# Fitting a nanobody to a charged helical surface

A surface covered in charged side chains is an awkward thing to bind. Water already solvates those groups well, so a binder that covers them has to pay its way with hydrogen bonds, salt bridges or close packing. That is the problem posed by this site on a VWFA domain-containing protein from Thelephora terrestris, a mostly helical patch where aspartates and glutamates mingle with lysines and arginines.

The target sequence: MSPAQPRNSKSSSEDVLQYLVNYDVIILMDDSGSMSLFNGSSKSLWDRAMEVMQKVTEVAMKYDTDGIEIQFLNSNEGRTVKSMEDVRSLFKQVKPSCMTPLGKRLDEICGAHLDKLKTSQPPPKRCLIIAITDGEPTDAPRVKSTIQRTANELHESRTPLTQLGIQFVQIGNCVAATKFLKELDDEFEKRDIVDTVPYDGVDLTPEQMVKILVGAINRRVDNEK

The starting nanobody: DVQLVESGGGVVQPGGSLRLSCVASGYTFSGVSVGWYRQAPGKEREKVAHIYSSDYIYYADSAKGRFTISRDESKNTVYLQMNSLRPEDTAAYYCRAWDDSSAKYYWGQGTLVTVSS

Backbone model:
């Protein structure tokens, strides 16, 4: 689906967000121990990630009436949420701890979608994964391998790469994490399955919200920076 | 280098059971995605089961309820327990593992399962 033409007002970001109607959105939240750090801010990385996740979920729910799936790297409390009260309740149940097994979790989520794509009738809606993380994963090679494997399987089944997108949102400014996410962008630039967005700000602009929500599934938006 | 060796195949009557094993060497199964595939003569290879983690396992419809994939990390082994076997389960069975560091799949050489009365 092509982006809609902008209106005469600032509602042009809402027109692009219409792509989300065709997607099931999964938010993958980094709940590793380092998320408890403040790193010189008045809010922990966890609090900042929660704010981003809440804003992203609120916007995404306007386009996905089935609800938004929220999953964690470590916690098993993940579930589909259909209201912002569900979101707030979920975050009372989860505290940052443990390692950063981003590769493991992506492998599970991507694998589940690929398996359903091959077996389900009707086929599943397209999948957008928004991974909100502060750090370099403890299993960085598995992140890259999962992305490469997923892209390969979509290609071999002659499925458009728009079937599954992975957006990485960096909370904080850890140098190792920034480097890792840049390597992902560079390595997978031509495959159109992955996008990365730094978020170390206080407020999400409409442009940042569009980049977070559709950057991995709309090359035109990804190229505007 | 990862090497995968399957074993446990054989001839069994309908309704019988077999347990297939896939042993890895040169790498550990911990943290890898492992699948069992099968290929009947003249057919394309198909995925039967796949273990992504202890928390997430895939089964093909033809296997669901009858087959169980499991992992024993202490023996660096993945199993496929096959119960209530049917003649249509006759095939060569292969394990396949994704190696994170090389970003490649490795295949075993296969073990033959024959279900016949």
């Amino acid at each position: 689906m092509s982006p809609a033409q902008p209106r005469n007002s600032k509602s042009s970001s809402e027109d692009v967000l219409q792509y989300l109607v065709n997607y099931d959105v999964i938010i993958l939240m980094d709940d590793s121990g380092s998320m408890s750090l403040f790193n010189g801010s008045s809010k922990s990385l966890w609090d900042r990630a929660m704010e981003v996740m809440q804003k992203v979920t609120e916007v995404a729910m306007k386009y996905d009436t089935d609800g938004i799936e929220i999953q964690f790297l470590n916690s098993n409390e993940g579930r589909t949420v259909k209201s912002m009260e569900d979101v707030r309740s979920l975050f009372k149940q989860v505290k940052p701890s443990c390692m950063t097994p981003l590769g493991k979790r992506l492998d599970e989520i991507c694998g589940a979608h690929l398996d359903k794509l091959k077996t389900s009738q009707p086929p599943p809606k397209r999948c957008l994964i928004i991974a909100i993380t502060d750090g370099e994963p403890t299993d960085a090679p598995r992140v890259k391998s999962t992305i490469q494997r997923t892209a390969n399987e979509l290609h071999e089944s002659r499925t458009p790469l728009t079937q599954l997108g992975i957006q990485f949102v960096q909370i904080g400014n850890c140098v190792a994490a920034t480097k890792f996410l840049k390597e992902l962008d560079d390595e997978f630039e031509k495959r159109d399955i992955v996008d990365t967005v730094p978020y170390d700000g206080v407020d999400l602009t409409p442009e940042q919200m569009v980049k977070i929500l559709v950057g991995a599934i709309n090359r035109r938006v990804d190229n505007e920076k | 280098d990862v090497q995968l060796v399957e074993s446990g195949g054989g001839v069994v009557q309908p309704g019988g059971s077999l347990r297939l094993s896939c042993v890895a060497s040169g790498y550990t199964f911990s943290g890898v995605s492992v699948g069992w595939y099968r290929q009947a003569p003249g057919k394309e290879r198909e995925k039967v089961a796949h273990i992504y983690s202890s928390d997430y396992i895939y089964y093909a419809d033809s296997a669901k309820g009858r087959f169980t994939i499991s992992r024993d990390e202490s023996k660096n082994t993945v199993y496929l327990q096959m119960n209530s076997l049917r003649p249509e389960d006759t095939a060569a069975y292969y394990c396949r593992a994704w190696d994170d560091s090389s970003a490649k799949y490795y295949w075993g050489q296969g073990t033959l399962v024959t279900v016949s009365s």

Residues are numbered sequentially along each chain, not by an antibody scheme. Every structure and every effect on binding described here comes from computation, not experiment.

At the start, the binder's CDR2 tyrosines Y52, Y56 and Y58 lie along the target from E108 to T119, and its framework K47 forms a salt bridge with target D115. In CDR3, R96, W98 and Y105 between them engage target S145, R149 and E153. Each trial makes one or two swaps in the running best, which begins as this design.

1. Is D100H, in CDR3, deleterious to binding? Yes, it is predicted to be, and the starting design stays. The binder's D100 only grazes target S145, yet with histidine there the complex cannot be modelled reliably. So faint a contact does not explain the loss, though a negative charge may be useful near target R142.

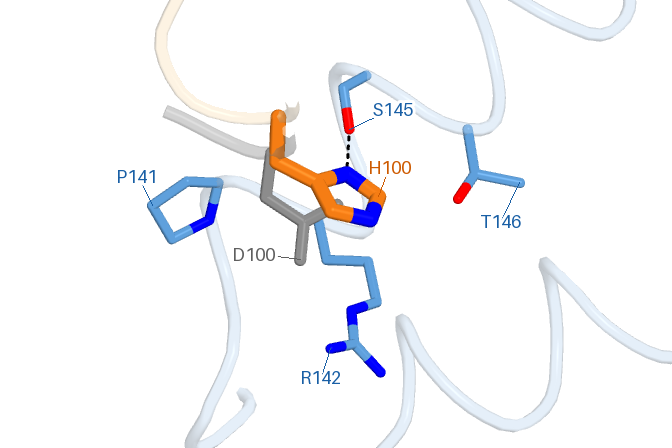
D100H beside target R142 and S145, with the old side chain in gray, the new one in orange and target residues in blue. Each close-up shows one of several predicted models, with close polar atoms joined by dashes; a bond that most other predictions lack is treated as absent in the text.

2. Would G31D in CDR1 with S53N in CDR2 count as affinity maturation? No, predicted affinity erodes, and neither swap is kept. Beforehand, the binder's G31 just brushes target R142 and its S53 has no consistent partner. The variant's placement is uncertain, so the contacts reveal neither the cause nor the swap responsible.

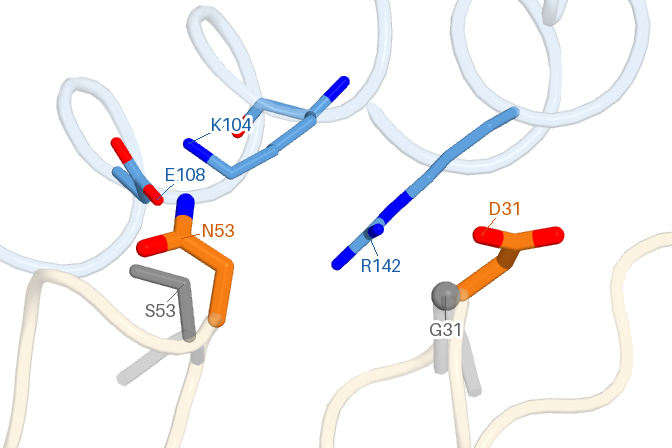
G31D and S53N laid onto the earlier design's pose, near target K104, E108 and R142.

3. How does Y105F, in CDR3, look for binding? Promising: predicted binding improves, and this becomes the running best. The tyrosine rests against target R149 and hydrogen-bonds to E153. Phenylalanine gives up that bond but lies against target R149, E153 and E156, while the backbone of binder S53 gains a hydrogen bond to target R142. Long charged side chains have nonpolar stems, and a plain ring may settle onto these more comfortably.

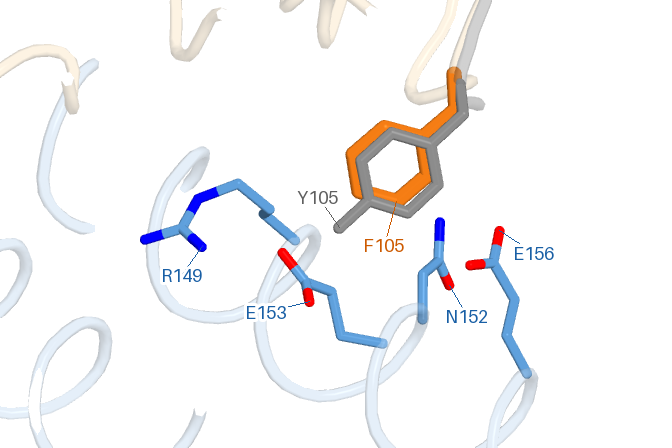
Y105F among target R149, E153 and E156, with the old binder laid onto the new pose.

4. Does S54D, in CDR2, favour binding or disfavour it? It strongly disfavours it in the prediction, so serine stays. The binder's S54 nestles against target K104, D107 and E108, hydrogen-bonding to D107 through both backbone and side chain. The aspartate variant finds no convincing fit, probably because it replaces a hydrogen-bond donor with a negative charge beside two acids.

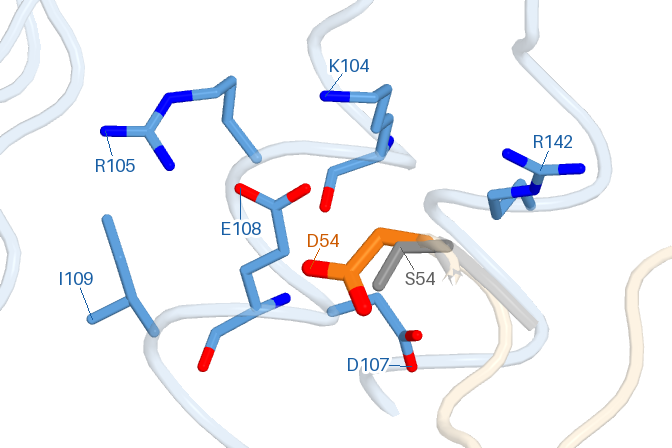
S54D laid onto the earlier design's pose, beside target K104, D107 and E108.

5. Are S53Y in CDR2 and A103L in CDR3 together deleterious to binding? No, they are predicted to be advantageous, and both join the running best. Y53 keeps serine's backbone hydrogen bond to target D107 and trades its other bonds, to D107 and R142, for packing against target K104, D107 and R142. L103 leans on target S145 and Q148, whereas alanine makes a backbone hydrogen bond to target N152. Elsewhere, binder D100 gains a salt bridge with target R142 and contact with S145, while binder R96 and F105 let go of target E153 and E156, respectively. Broader packing plausibly outweighs the losses, but neither swap can be credited alone.

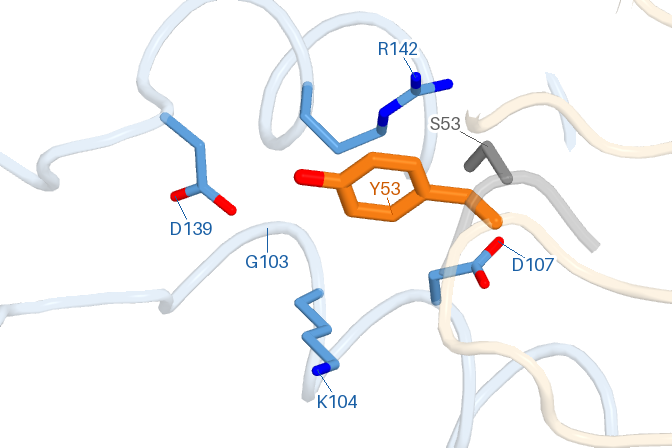
S53Y with target K104, D107 and R142.

6. Would Y52N with Y53W, both in CDR2, mature affinity? No, predicted affinity drops sharply, and both tyrosines stay. The binder's Y52 touches target D107, G111, D115 and R149 and hydrogen-bonds to D115, while its Y53 covers target K104, D107 and R142. No dependable arrangement emerges for the variant. Asparagine is probably too short for the first job, and tryptophan may be too bulky for the second.

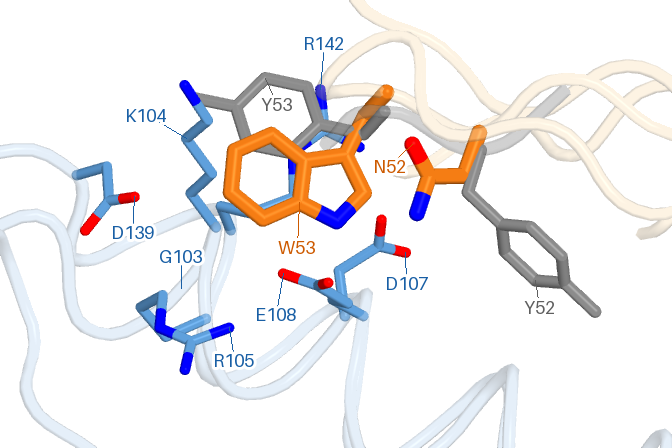
Y52N and Y53W laid onto the earlier design's pose, near target K104, D107 and R142.

7. How do Y56H and Y58W, both in CDR2, look for binding? Poor: modelled binding deteriorates, and the pair is dropped. The binder's Y56 lies across target E108, G111 and A112, but histidine scarcely reaches A112. Tryptophan retains the contacts of binder Y58 with target D115 and T119, although binder Y52 stops packing against D115. Reduced coverage of this helix is a likely cause, to which either swap could contribute.

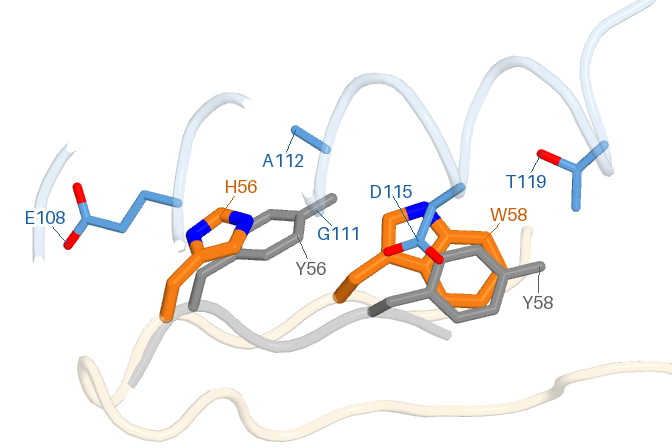
Y56H and Y58W along target E108, A112, D115 and T119.

8. Do V32D in CDR1 and Y53D in CDR2 favour binding or disfavour it? They heavily disfavour predicted binding, and the running best stands. The binder's V32 has no lasting target contact, whereas its Y53 rests on target K104, D107 and R142. The variant cannot be placed with confidence. Exchanging a ring for an acid beside target D107 looks costly, and a charge at binder position 32 could also disturb its own loop.

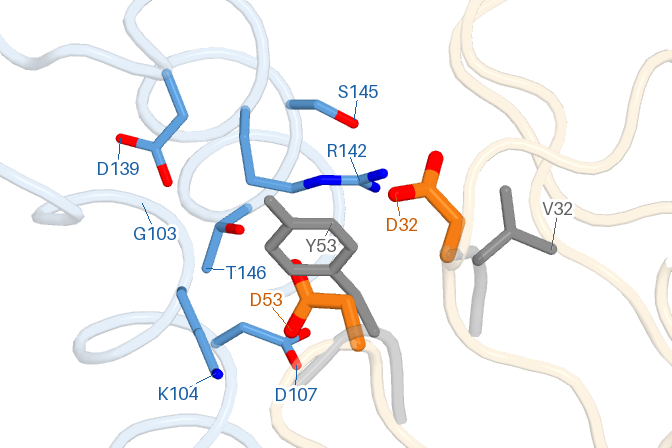
V32D and Y53D laid onto the earlier design's pose, near target D107, D139 and R142.

9. Is Y52F, in CDR2, deleterious to binding? Yes, computed binding weakens, so tyrosine is retained. Phenylalanine still meets target D107, G111 and R149 but loses both the hydrogen bond and the packing with D115. The binder's K47 also switches its salt bridge from target D115 to E153, while its Y56 picks up contact with D115. Since only a hydroxyl is removed, that group appears to help anchor the binder on this aspartate.

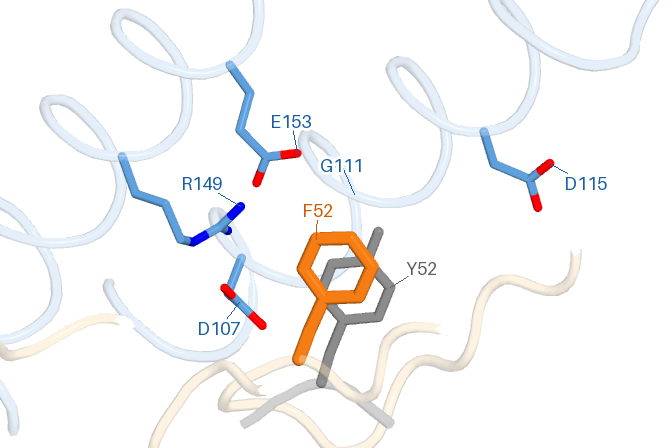
Y52F among target D107, G111, D115 and R149.

10. Would L103M, in CDR3, be an affinity-maturing swap? No, predicted affinity stays about flat, and leucine remains. Methionine keeps leucine's contacts with target S145 and Q148 and also reaches K144. The extra reach brings no evident benefit, suggesting that either hydrophobic side chain serves here.

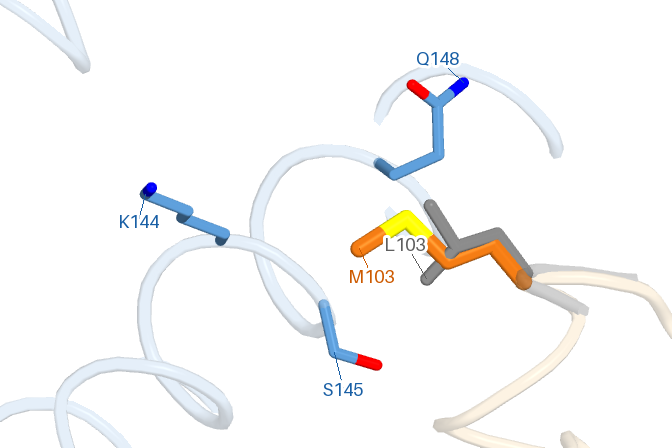
L103M beside target K144, S145 and Q148.

11. How does Y58D, in CDR2, look for binding? Very poor: predicted binding deteriorates steeply, and the swap is discarded. The tyrosine ring sits on target D115 and T119, and with aspartate in its place no trustworthy complex emerges. A short acid would both give up that packing and face the negative charge of target D115, which likely explains the fall.

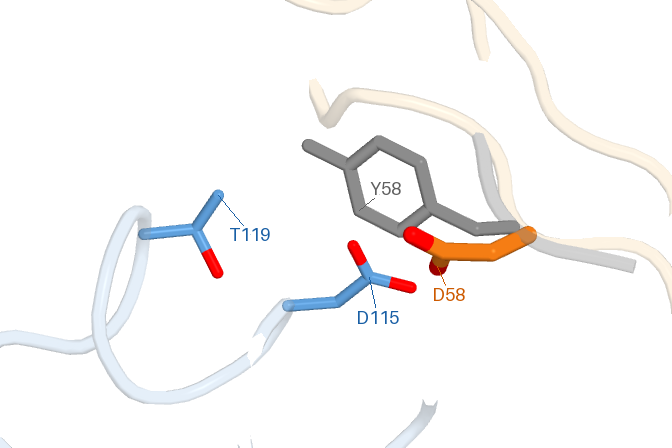
Y58D laid onto the earlier design's pose, facing target D115 and T119.

12. Do S33G in CDR1 and W98F in CDR3 favour binding or disfavour it? They are predicted to disfavour it greatly, and neither carries forward. The binder's S33 touches target R149, while its W98 hydrogen-bonds to target S145 and spreads over Q148, R149 and N152. How the variant would sit is unclear. Phenylalanine is smaller than tryptophan and lacks its NH donor, and glycine may loosen CDR1, so either could be at fault.

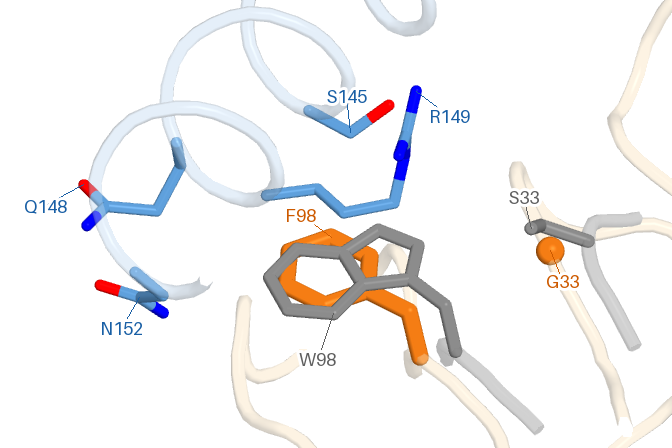
S33G and W98F with target S145, Q148, R149 and N152.

13. Are Y52R in CDR2 and L103Y in CDR3 deleterious to binding? Yes, severely so in the prediction, and the running best is unchanged. The swaps remove the ring that bonds to target D115 and the leucine resting on target S145 and Q148, leaving no well-defined fit. Arginine might seem suited to the nearby acids, but it would also approach target R149 and cannot reproduce tyrosine's shape. The share owed to L103Y is unknown.

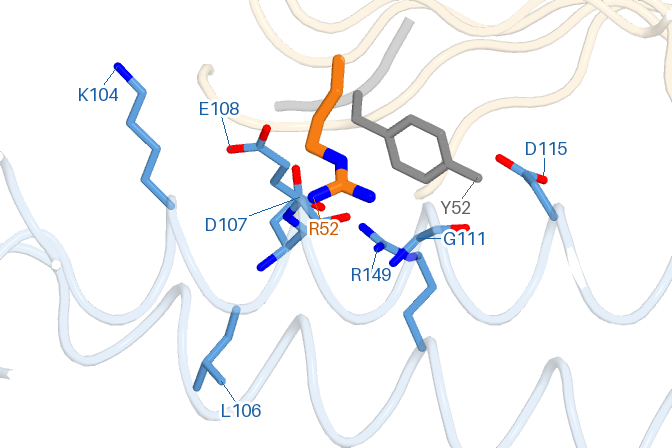
Y52R laid onto the earlier design's pose, among target D107, D115 and R149.

14. Would V32S in CDR1 with Y58F in CDR2 count as affinity maturation? Yes, predicted affinity rises, and the pair enters the running best. Neither valine nor serine at binder position 32 holds a steady target contact, and phenylalanine sits on target D115 and T119 just as tyrosine does. Farther away, binder R96 regains its salt bridge with target E153, and binder D100 loses its packing against target S145. The local contacts do not explain the gain, which may reflect a small shift in seating caused by either swap.

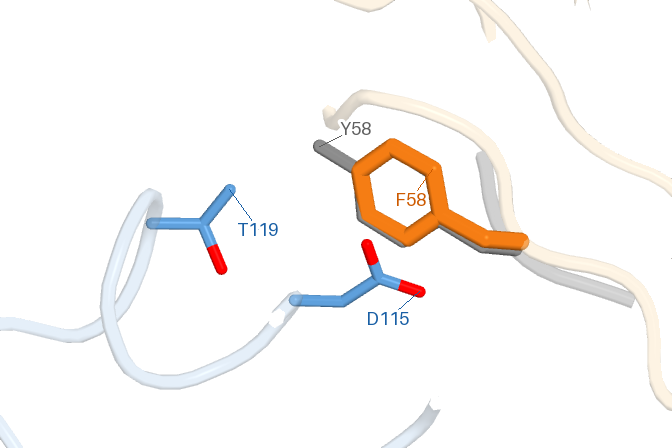
Y58F facing target D115 and T119.

15. How do S33D in CDR1 and Y53S in CDR2 look for binding? Very poor: computed binding falls a long way, and both are rejected. The binder's S33 only skims target R149; aspartate packs against it and forms a salt bridge, but also comes close to the like charge of target D107. Serine at binder position 53 touches target K104 and hydrogen-bonds to E108, abandoning tyrosine's contacts with D107 and R142. Binder Y52 also loses target D107, and binder D100 loses its salt bridge with target R142. One new ion pair apparently cannot repay the repulsion and the lost contacts.

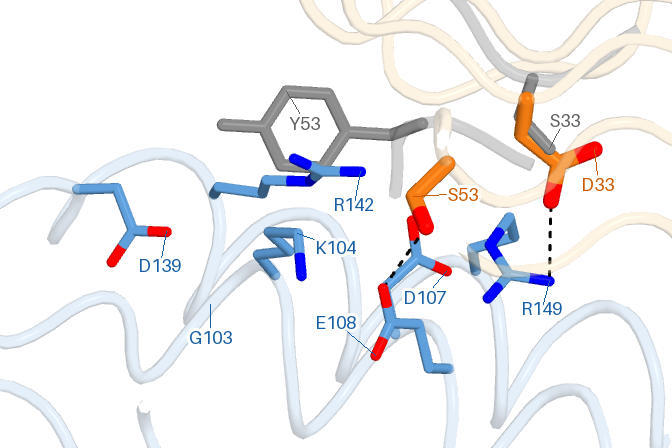
S33D and Y53S among target K104, D107, E108, R142 and R149.

The overall best is the design from trial 14, carrying V32S, S53Y, Y58F, A103L and Y105F. It is predicted to bind far better than the starting nanobody, and its interface is modelled with confidence.

Its sequence: DVQLVESGGGVVQPGGSLRLSCVASGYTFSGSSVGWYRQAPGKEREKVAHIYYSDYIFYADSAKGRFTISRDESKNTVYLQMNSLRPEDTAAYYCRAWDDSSLKFYWGQGTLVTVSS

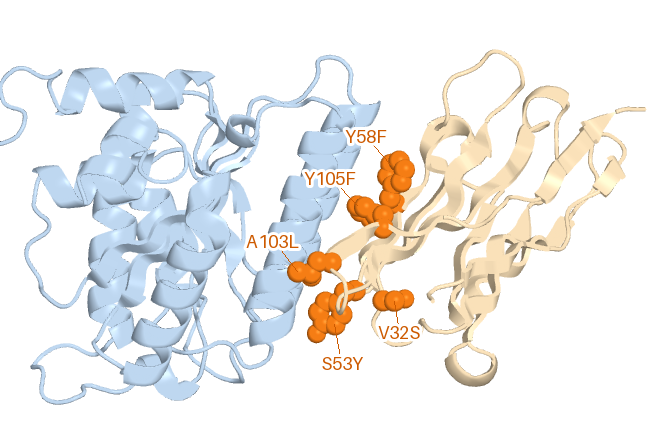
The whole final complex, with the target in pale blue, the binder in pale orange and the side chains that differ from the start as orange spheres.

For all this target's charge, the predictions favour a binder that covers it with aromatic rings and a few well-placed polar groups. In CDR2, that means tyrosine at 52 with its hydroxyl on target D115, tyrosine at 53 over target K104, D107 and R142, serine at 54 bonding to target D107, and tyrosine at 56 against target E108 and A112. Plain phenylalanine rings suit binder positions 58 and 105. In CDR3, the predictions favour tryptophan at 98 against target S145 and R149, and leucine or methionine at 103. The choices of binder Y53, Y56 and W98, and of phenylalanine over tyrosine at 58, rest on paired swaps and are less certain.

Around this core, the favoured design pairs binder K47 with target D115 (despite nearby target K118), binder R96 with target E153 and E156, and binder D100 with target R142. The predictions argue against shrinking the contact rings, removing the hydroxyl from binder Y52, or adding acids where the binder faces target D107, E108 and D115.